Client: What chemical problem does this site pose?

Consultant: The target, an orphan protein, offers a loop rich in polar side chains and exposed backbone, beside a helical stretch bearing both acidic and greasy groups. A binder has to replace the water around the polar groups while covering the nonpolar ones. Every structure and binding effect here is inferred by computation rather than observed.

Client: Here is the target: MSYPKIIIYNEEIEIAHQQSDVDCFLYGISEHEQKNVRVLEESGTYHTLLGKACQPLSADELGVYVKHYLANEGQCCLSKIQQLSPQQAFDLLAIN

And here is the starting antibody Fv: VH: DVQLQESGPSLVKPSQTLSLTCSVTGDSITSNGYSWIRKFPGNRLEYMGFVDAEGGTYYNPSLKSRISITRDTSKNQYYLDLNSVTTEDTATYYCANTLDGYWGQGTLVTVSA VL: DIVLTQSPATLSVTPGNSVSLSCRASQSVSHFLHWYQQKSHESPRLLIKYAKVLNSGIPSRFSGSGSGTDFTLSINSVETEDFGMYFCQQSFSDISTFGGGTKLEIK

Predicted complex (target, then binder):
Amino acid sequence: MSYPKIIIYNEEIEIAHQQSDVDCFLYGISEHEQKNVRVLEESGTYHTLLGKACQPLSADELGVYVKHYLANEGQCCLSKIQQLSPQQAFDLLAIN
Amino acid sequence: DVQLQESGPSLVKPSQTLSLTCSVTGDSITSNGYSWIRKFPGNRLEYMGFVDAEGGTYYNPSLKSRISITRDTSKNQYYLDLNSVTTEDTATYYCANTLDGYWGQGTLVTVSA
Amino acid sequence: DIVLTQSPATLSVTPGNSVSLSCRASQSVSHFLHWYQQKSHESPRLLIKYAKVLNSGIPSRFSGSGSGTDFTLSINSVETEDFGMYFCQQSFSDISTFGGGTKLEIK
């Protein structure tokens, strides 16, 4: 298993450093809805929880979701975050 | 790779406007933010301001209404205008992106009578 | 403004020894603290981003630690190419600020 990875469901995004972080993120998500979870690897590739390729977020979408996550974590002054590449998202979320 | 290059005059007289250009290659200035930073004699760095991907501008309050950052998206260039300069504005001026630590080579601007 | 205070101002070291450089912020900047190296007549070179993330192409003898207000850049087994100025920068606020720098010089 490769960590860290970014887990995405609807407009929620979170960095996972270990399997228990993934399990926590999935806890309230029904088995049916878990089909809509996307995983972003450090390589920049997107896949489902089952490992099948899936639709990437656009750079705009990734920027919006990371900005929302950081705002919820109490970061102010997020005006520099607009479009993000996968690598930029990992760098910004490197809290651990 | 993103590359940035500053250009403009190396000598400006007091009370004039300092005007610099940053040319960006390897990234679009409509995709990310770009900034101006200067280094004074004595190794003090000052962040002057930035322009975001949508053209919004953010300025260091210490520069108040003297600073203007503009851009030309068709040329992928952005610009610094610093009005009413004094000898205290003598510095090396850098352009840089806001997130990834890419800086231009820097251009020394001397303000002298 | 968020003031970044770097210490010591000058650090003399024999190549092969390890050093630590301090950066302290006047208020929390979370993990939005970056370390640069600048040698004479060169542009700043990003070493460490977001307190702890080693920038691409930077030797692994460089590392960063800290969060909030206290940050450290560590250089394990200093090499002769490491001498120069080191700056910290916060990006927590829209208008960044920089520390005053630490000069790393040969003992």

Consultant: Numbering runs sequentially along each chain, not by an antibody scheme. Binder residues carry HC for heavy chain or LC for light chain, and the others belong to the target. The starting design is the current lead until something beats it.

Client: Where does HC Phe50 to Asn land relative to the current lead?

Consultant: Far below it, by prediction. The CDR-H2 ring packs against the target's Lys80, and with Asn no reliable pose emerges. Lysine has a long hydrocarbon stem, which a small polar amide probably covers poorly.

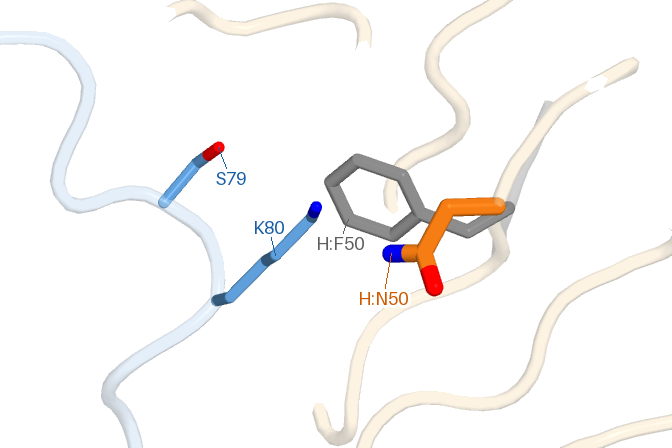
HC Phe50 to Asn, overlaid on the earlier pose near target Ser79 and Lys80, with the old side chain gray, the new one orange and target residues blue. Dashes in these pictures mark polar contacts in a single prediction; only those that persist from model to model count as bonds in the text.

Client: How does HC Thr98 to Gln fare?

Consultant: Far worse in the model. This CDR-H3 threonine also rests against Lys80, and the variant cannot be placed with confidence. Gln may be too long for the space, and it brings no charge to compensate.

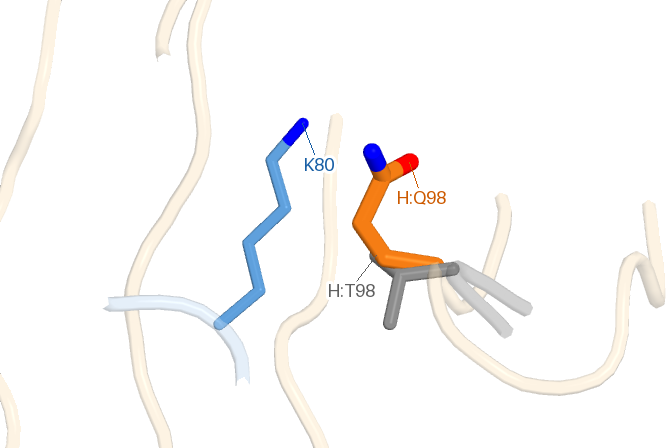
HC Thr98 to Gln, with target Lys80.

Client: What happens to binding with LC Asp94 to Tyr?

Consultant: It is predicted to drop steeply. In CDR-L3, the Asp touches Cys77 and hydrogen-bonds to Ser79, while its backbone bonds to Lys80. The Tyr design has no dependable pose, suggesting that a bulky ring cannot stand in for a compact acceptor here.

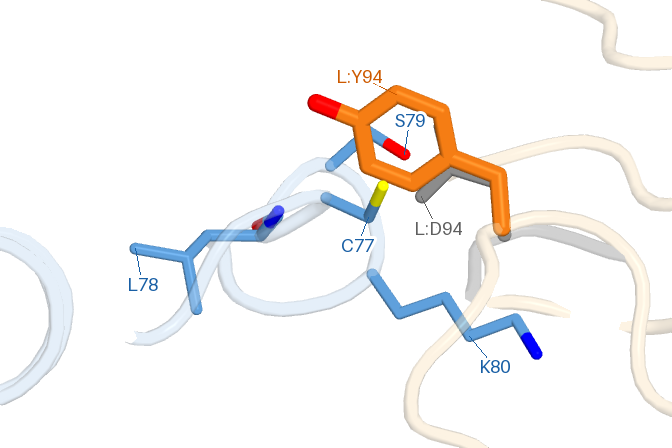
LC Asp94 to Tyr, overlaid on the earlier pose beside target Cys77, Leu78, Ser79 and Lys80.

Client: Where does LC Ser96 to Gly land?

Consultant: Far below the current lead, as modelled. The serine hydrogen-bonds to Lys80, and without it the binding arrangement is uncertain. Gly removes the hydroxyl and may also loosen CDR-L3.

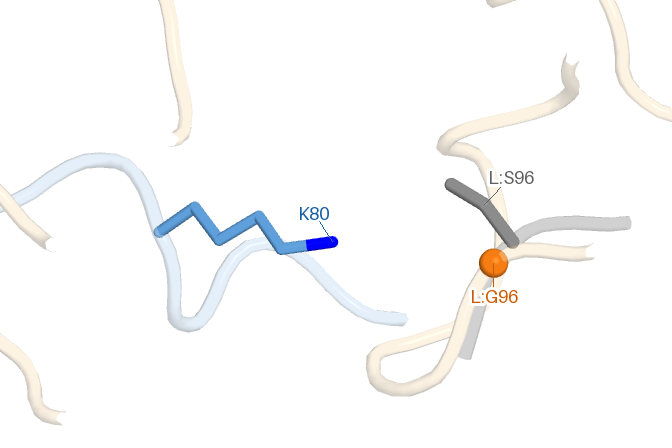
LC Ser96 to Gly, with target Lys80.

Client: How does LC Phe92 to Tyr fare?

Consultant: It is predicted to fare worse. The Phe lies against Gln75 and Cys76, and its backbone hydrogen-bonds to Gln75. Tyr adds only a hydroxyl, which might be crowded or stripped of water, but no trustworthy pose is available to check that.

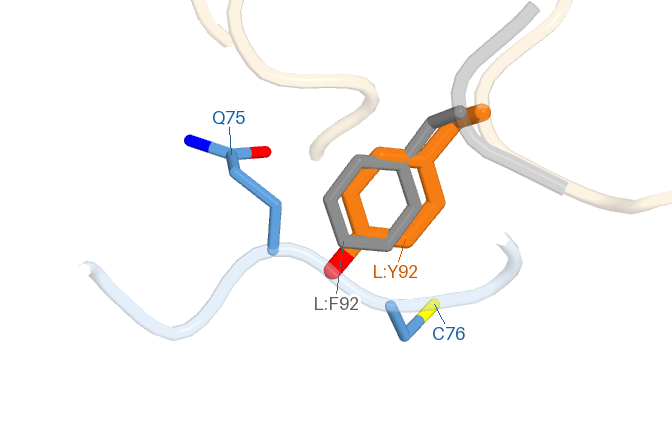
LC Phe92 to Tyr, with target Gln75 and Cys76.

Client: What happens to binding with LC Asp94 to His?

Consultant: It is expected to fall sharply, and the pose is again unresolved. His can hydrogen-bond, but like Tyr it puts a ring in place of the carboxylate by Ser79. Small size, negative charge or both probably matter here.

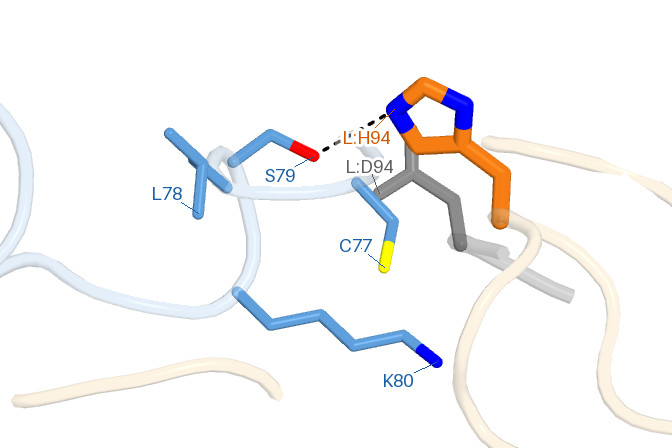
LC Asp94 to His, with target Cys77, Leu78, Ser79 and Lys80.

Client: Where does LC Phe32 to Asn land?

Consultant: The prediction puts it far below the current lead. This CDR-L1 ring packs on Gln75, whereas the Asn design finds no convincing placement. Even a polar neighbour like glutamine may be better served by a broad aromatic face.

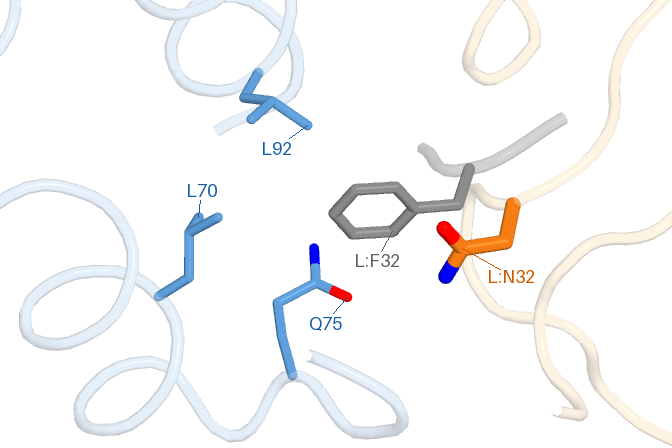
LC Phe32 to Asn, with target Leu70, Gln75 and Leu92.

Client: How does HC Asp52 to Ser fare?

Consultant: Much worse, computationally. The Asp sits against Gln82, and the Ser design has no well-defined pose. The carboxylate may help organize CDR-H2, though that contact alone doesn't explain so large a loss.

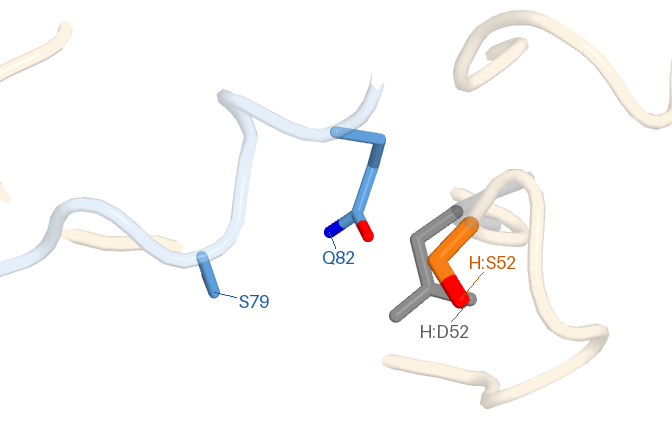
HC Asp52 to Ser, with target Ser79 and Gln82.

Client: What happens to binding with HC Ala53 to Gly?

Consultant: It is predicted to go up, so this becomes the current lead. Ala packs on Gln82, whereas Gly hydrogen-bonds to it through the backbone. HC Asn32 gains hydrogen bonds to the backbone of Gln82 and Gln83, and HC Glu54 packs on Gln82, although LC Phe92 loses its packing on Gln75. Removing the methyl plausibly lets the loops settle closer.

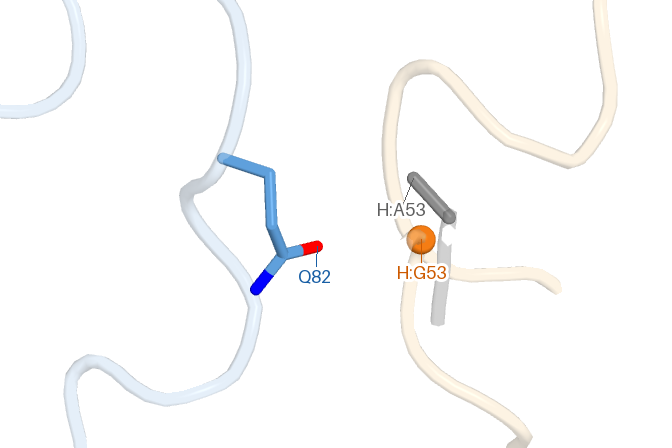
HC Ala53 to Gly, with target Gln82.

Client: Where does HC Ser31 to Thr land?

Consultant: About on par in the prediction, so the current lead stays. A backbone-to-backbone hydrogen bond with Gln83 gives way to packing on that residue. HC Asp52 gains a hydrogen bond to Gln82 while HC Glu54 loses contact with it, and these exchanges seem to cancel.

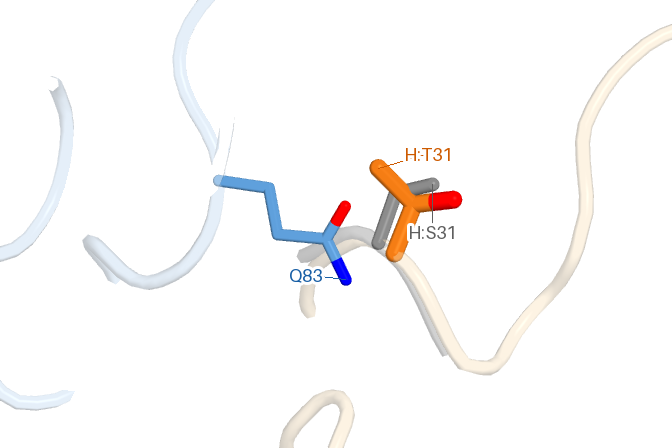
HC Ser31 to Thr, with target Gln83.

Client: How does HC Gly33 to Ala fare?

Consultant: Worse, according to the model, so Gly stays. It only grazes Lys80 and Gln82. Ala packs on Lys80, and HC Leu99 stops doing so. An added contact need not help: the methyl may crowd the lysine or restrict CDR-H1.

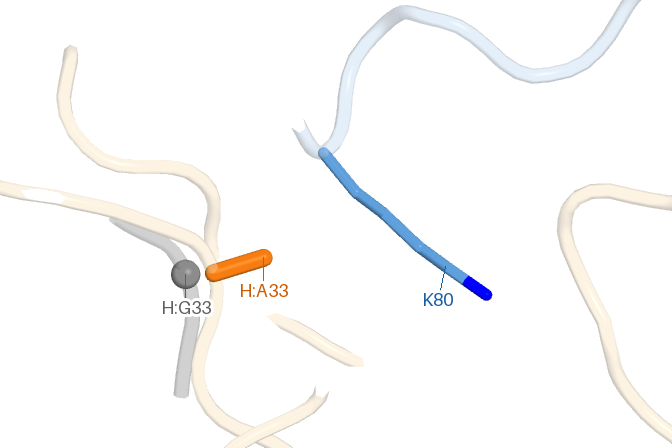
HC Gly33 to Ala, with target Lys80.

Client: What happens to binding with HC Thr98 to Asp?

Consultant: It is expected to rise, and this mutation joins HC Gly53 in the current lead. Asp keeps the packing on Lys80 and adds a salt bridge. HC Tyr47 and the HC Gly33 backbone gain hydrogen bonds to Lys80, and LC Asp94 gains one to the Ser79 backbone, while HC Leu99 loses contact with the lysine. Given the Gln result, a short acid seems to suit this spot better than a longer neutral amide.

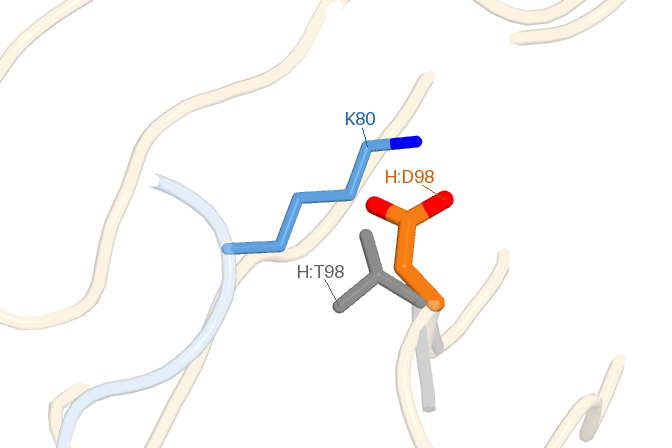
HC Thr98 to Asp, with target Lys80.

Client: Where does LC His31 to Asn land?

Consultant: Below the current lead, by prediction, so His stays. It hydrogen-bonds to the backbone of target Leu92 and packs on Ile95. Asn bonds to the Ile95 backbone instead and still packs there, joined by LC Tyr50. Farther away, LC Asp94 loses its hydrogen bonds to Ser79 and HC Glu54 leaves Gln82, so the new partner may shift the whole fit.

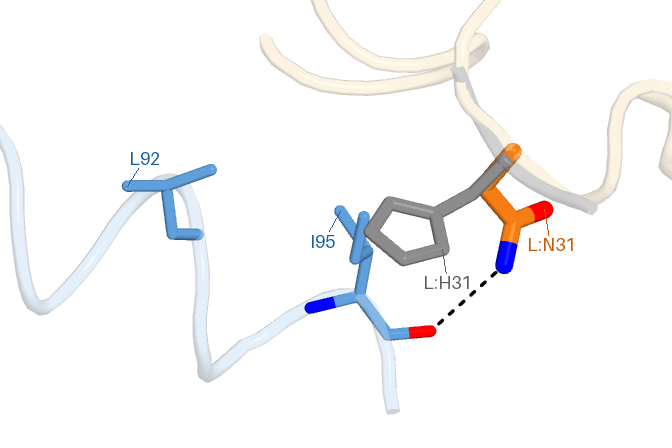
LC His31 to Asn, with target Leu92 and Ile95.

Client: How does HC Leu99 to Ile fare?

Consultant: It is predicted to fare better and becomes the current lead. Leu packs on Leu84 and Gln88, while Ile keeps only Gln88. HC Tyr47 gains packing on Lys80, and LC His31 loses it on Ile95. The contacts don't clearly explain the gain, though branching nearer the backbone might steady CDR-H3.

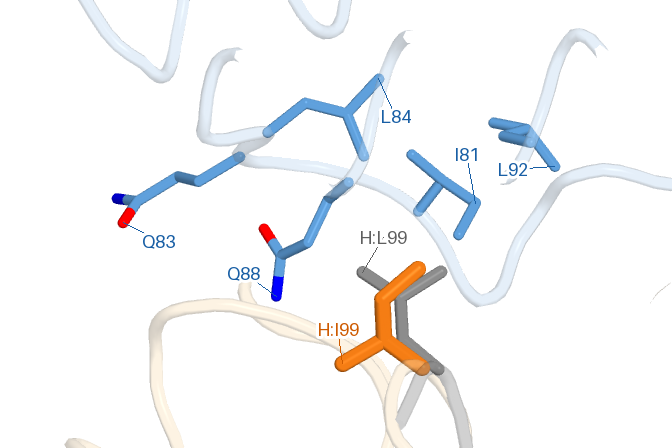
HC Leu99 to Ile, with target Ile81, Gln83, Leu84, Gln88 and Leu92.

Client: What happens to binding with HC Thr30 to Pro?

Consultant: It falls steeply in the prediction. Thr only brushes Gln83, while Pro packs on it. The HC Asp98 salt bridge, absent from the current lead's model, returns, and LC Phe92 packs on Cys76. However, backbone hydrogen bonds from HC Ser31 to Gln83 and from HC Gly33 to Lys80 vanish, as does HC Tyr47 packing on Lys80. Proline's rigid ring probably pulls CDR-H1 out of register.

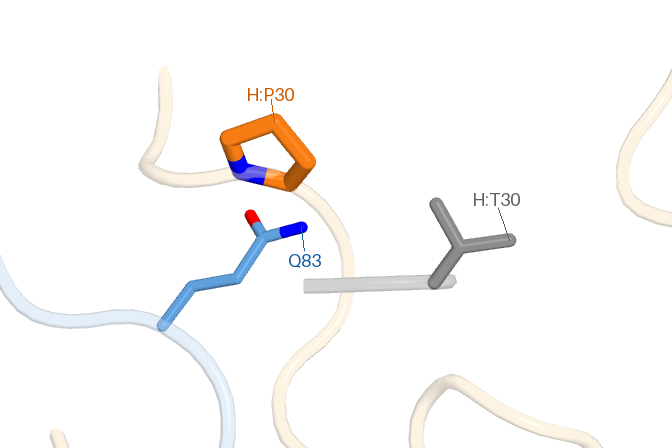
HC Thr30 to Pro beside target Gln83, with the earlier binder overlaid on the new pose.

Client: Which design is best overall?

Consultant: The one combining HC Ala53 to Gly, HC Thr98 to Asp and HC Leu99 to Ile. It has a confidently modelled interface and is predicted to bind far better than the start.

Its sequence is: VH: DVQLQESGPSLVKPSQTLSLTCSVTGDSITSNGYSWIRKFPGNRLEYMGFVDGEGGTYYNPSLKSRISITRDTSKNQYYLDLNSVTTEDTATYYCANDIDGYWGQGTLVTVSA VL: DIVLTQSPATLSVTPGNSVSLSCRASQSVSHFLHWYQQKSHESPRLLIKYAKVLNSGIPSRFSGSGSGTDFTLSINSVETEDFGMYFCQQSFSDISTFGGGTKLEIK

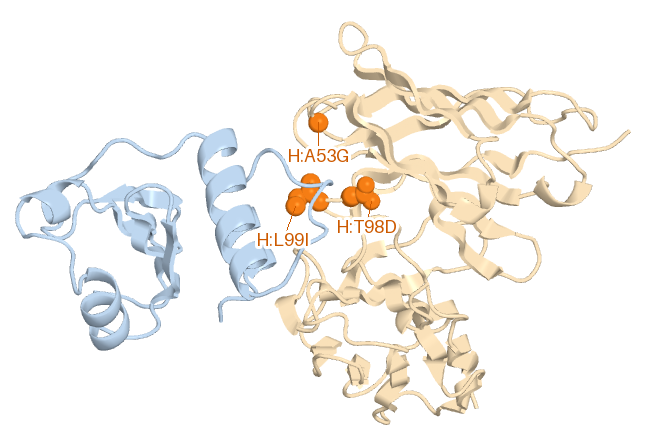
The whole final complex, with the target pale blue, the binder pale orange and side chains that differ from the start as orange spheres.

Client: So what does this target want from a binder?

Consultant: The predictions favor enclosing the target's Lys80, with an aromatic ring at HC 50, a short acid at HC 98 and a hydroxyl at LC 96. The surrounding loop appears to want close hydrogen bonding, with Gly at HC 33 and HC 53, HC Asn32 reaching the backbone of Gln82 and Gln83, HC Asp52 retained, and LC Asp94 at Ser79. Ser and Thr do about equally well at HC 31.

Near Gln75, they favor Phe at LC 32 and LC 92. Along the helix, they prefer HC Ile99 against Gln88 and LC His31 at the Leu92 backbone. HC Asp100 bonds to Gln88 and LC Lys49 pairs with Asp91, though neither is tested by mutation.

They argue against swapping those Phe rings for small amides or adding a hydroxyl at LC 92, and against rings at LC 94, Gln at HC 98, a methyl at HC 33 and proline at HC 30.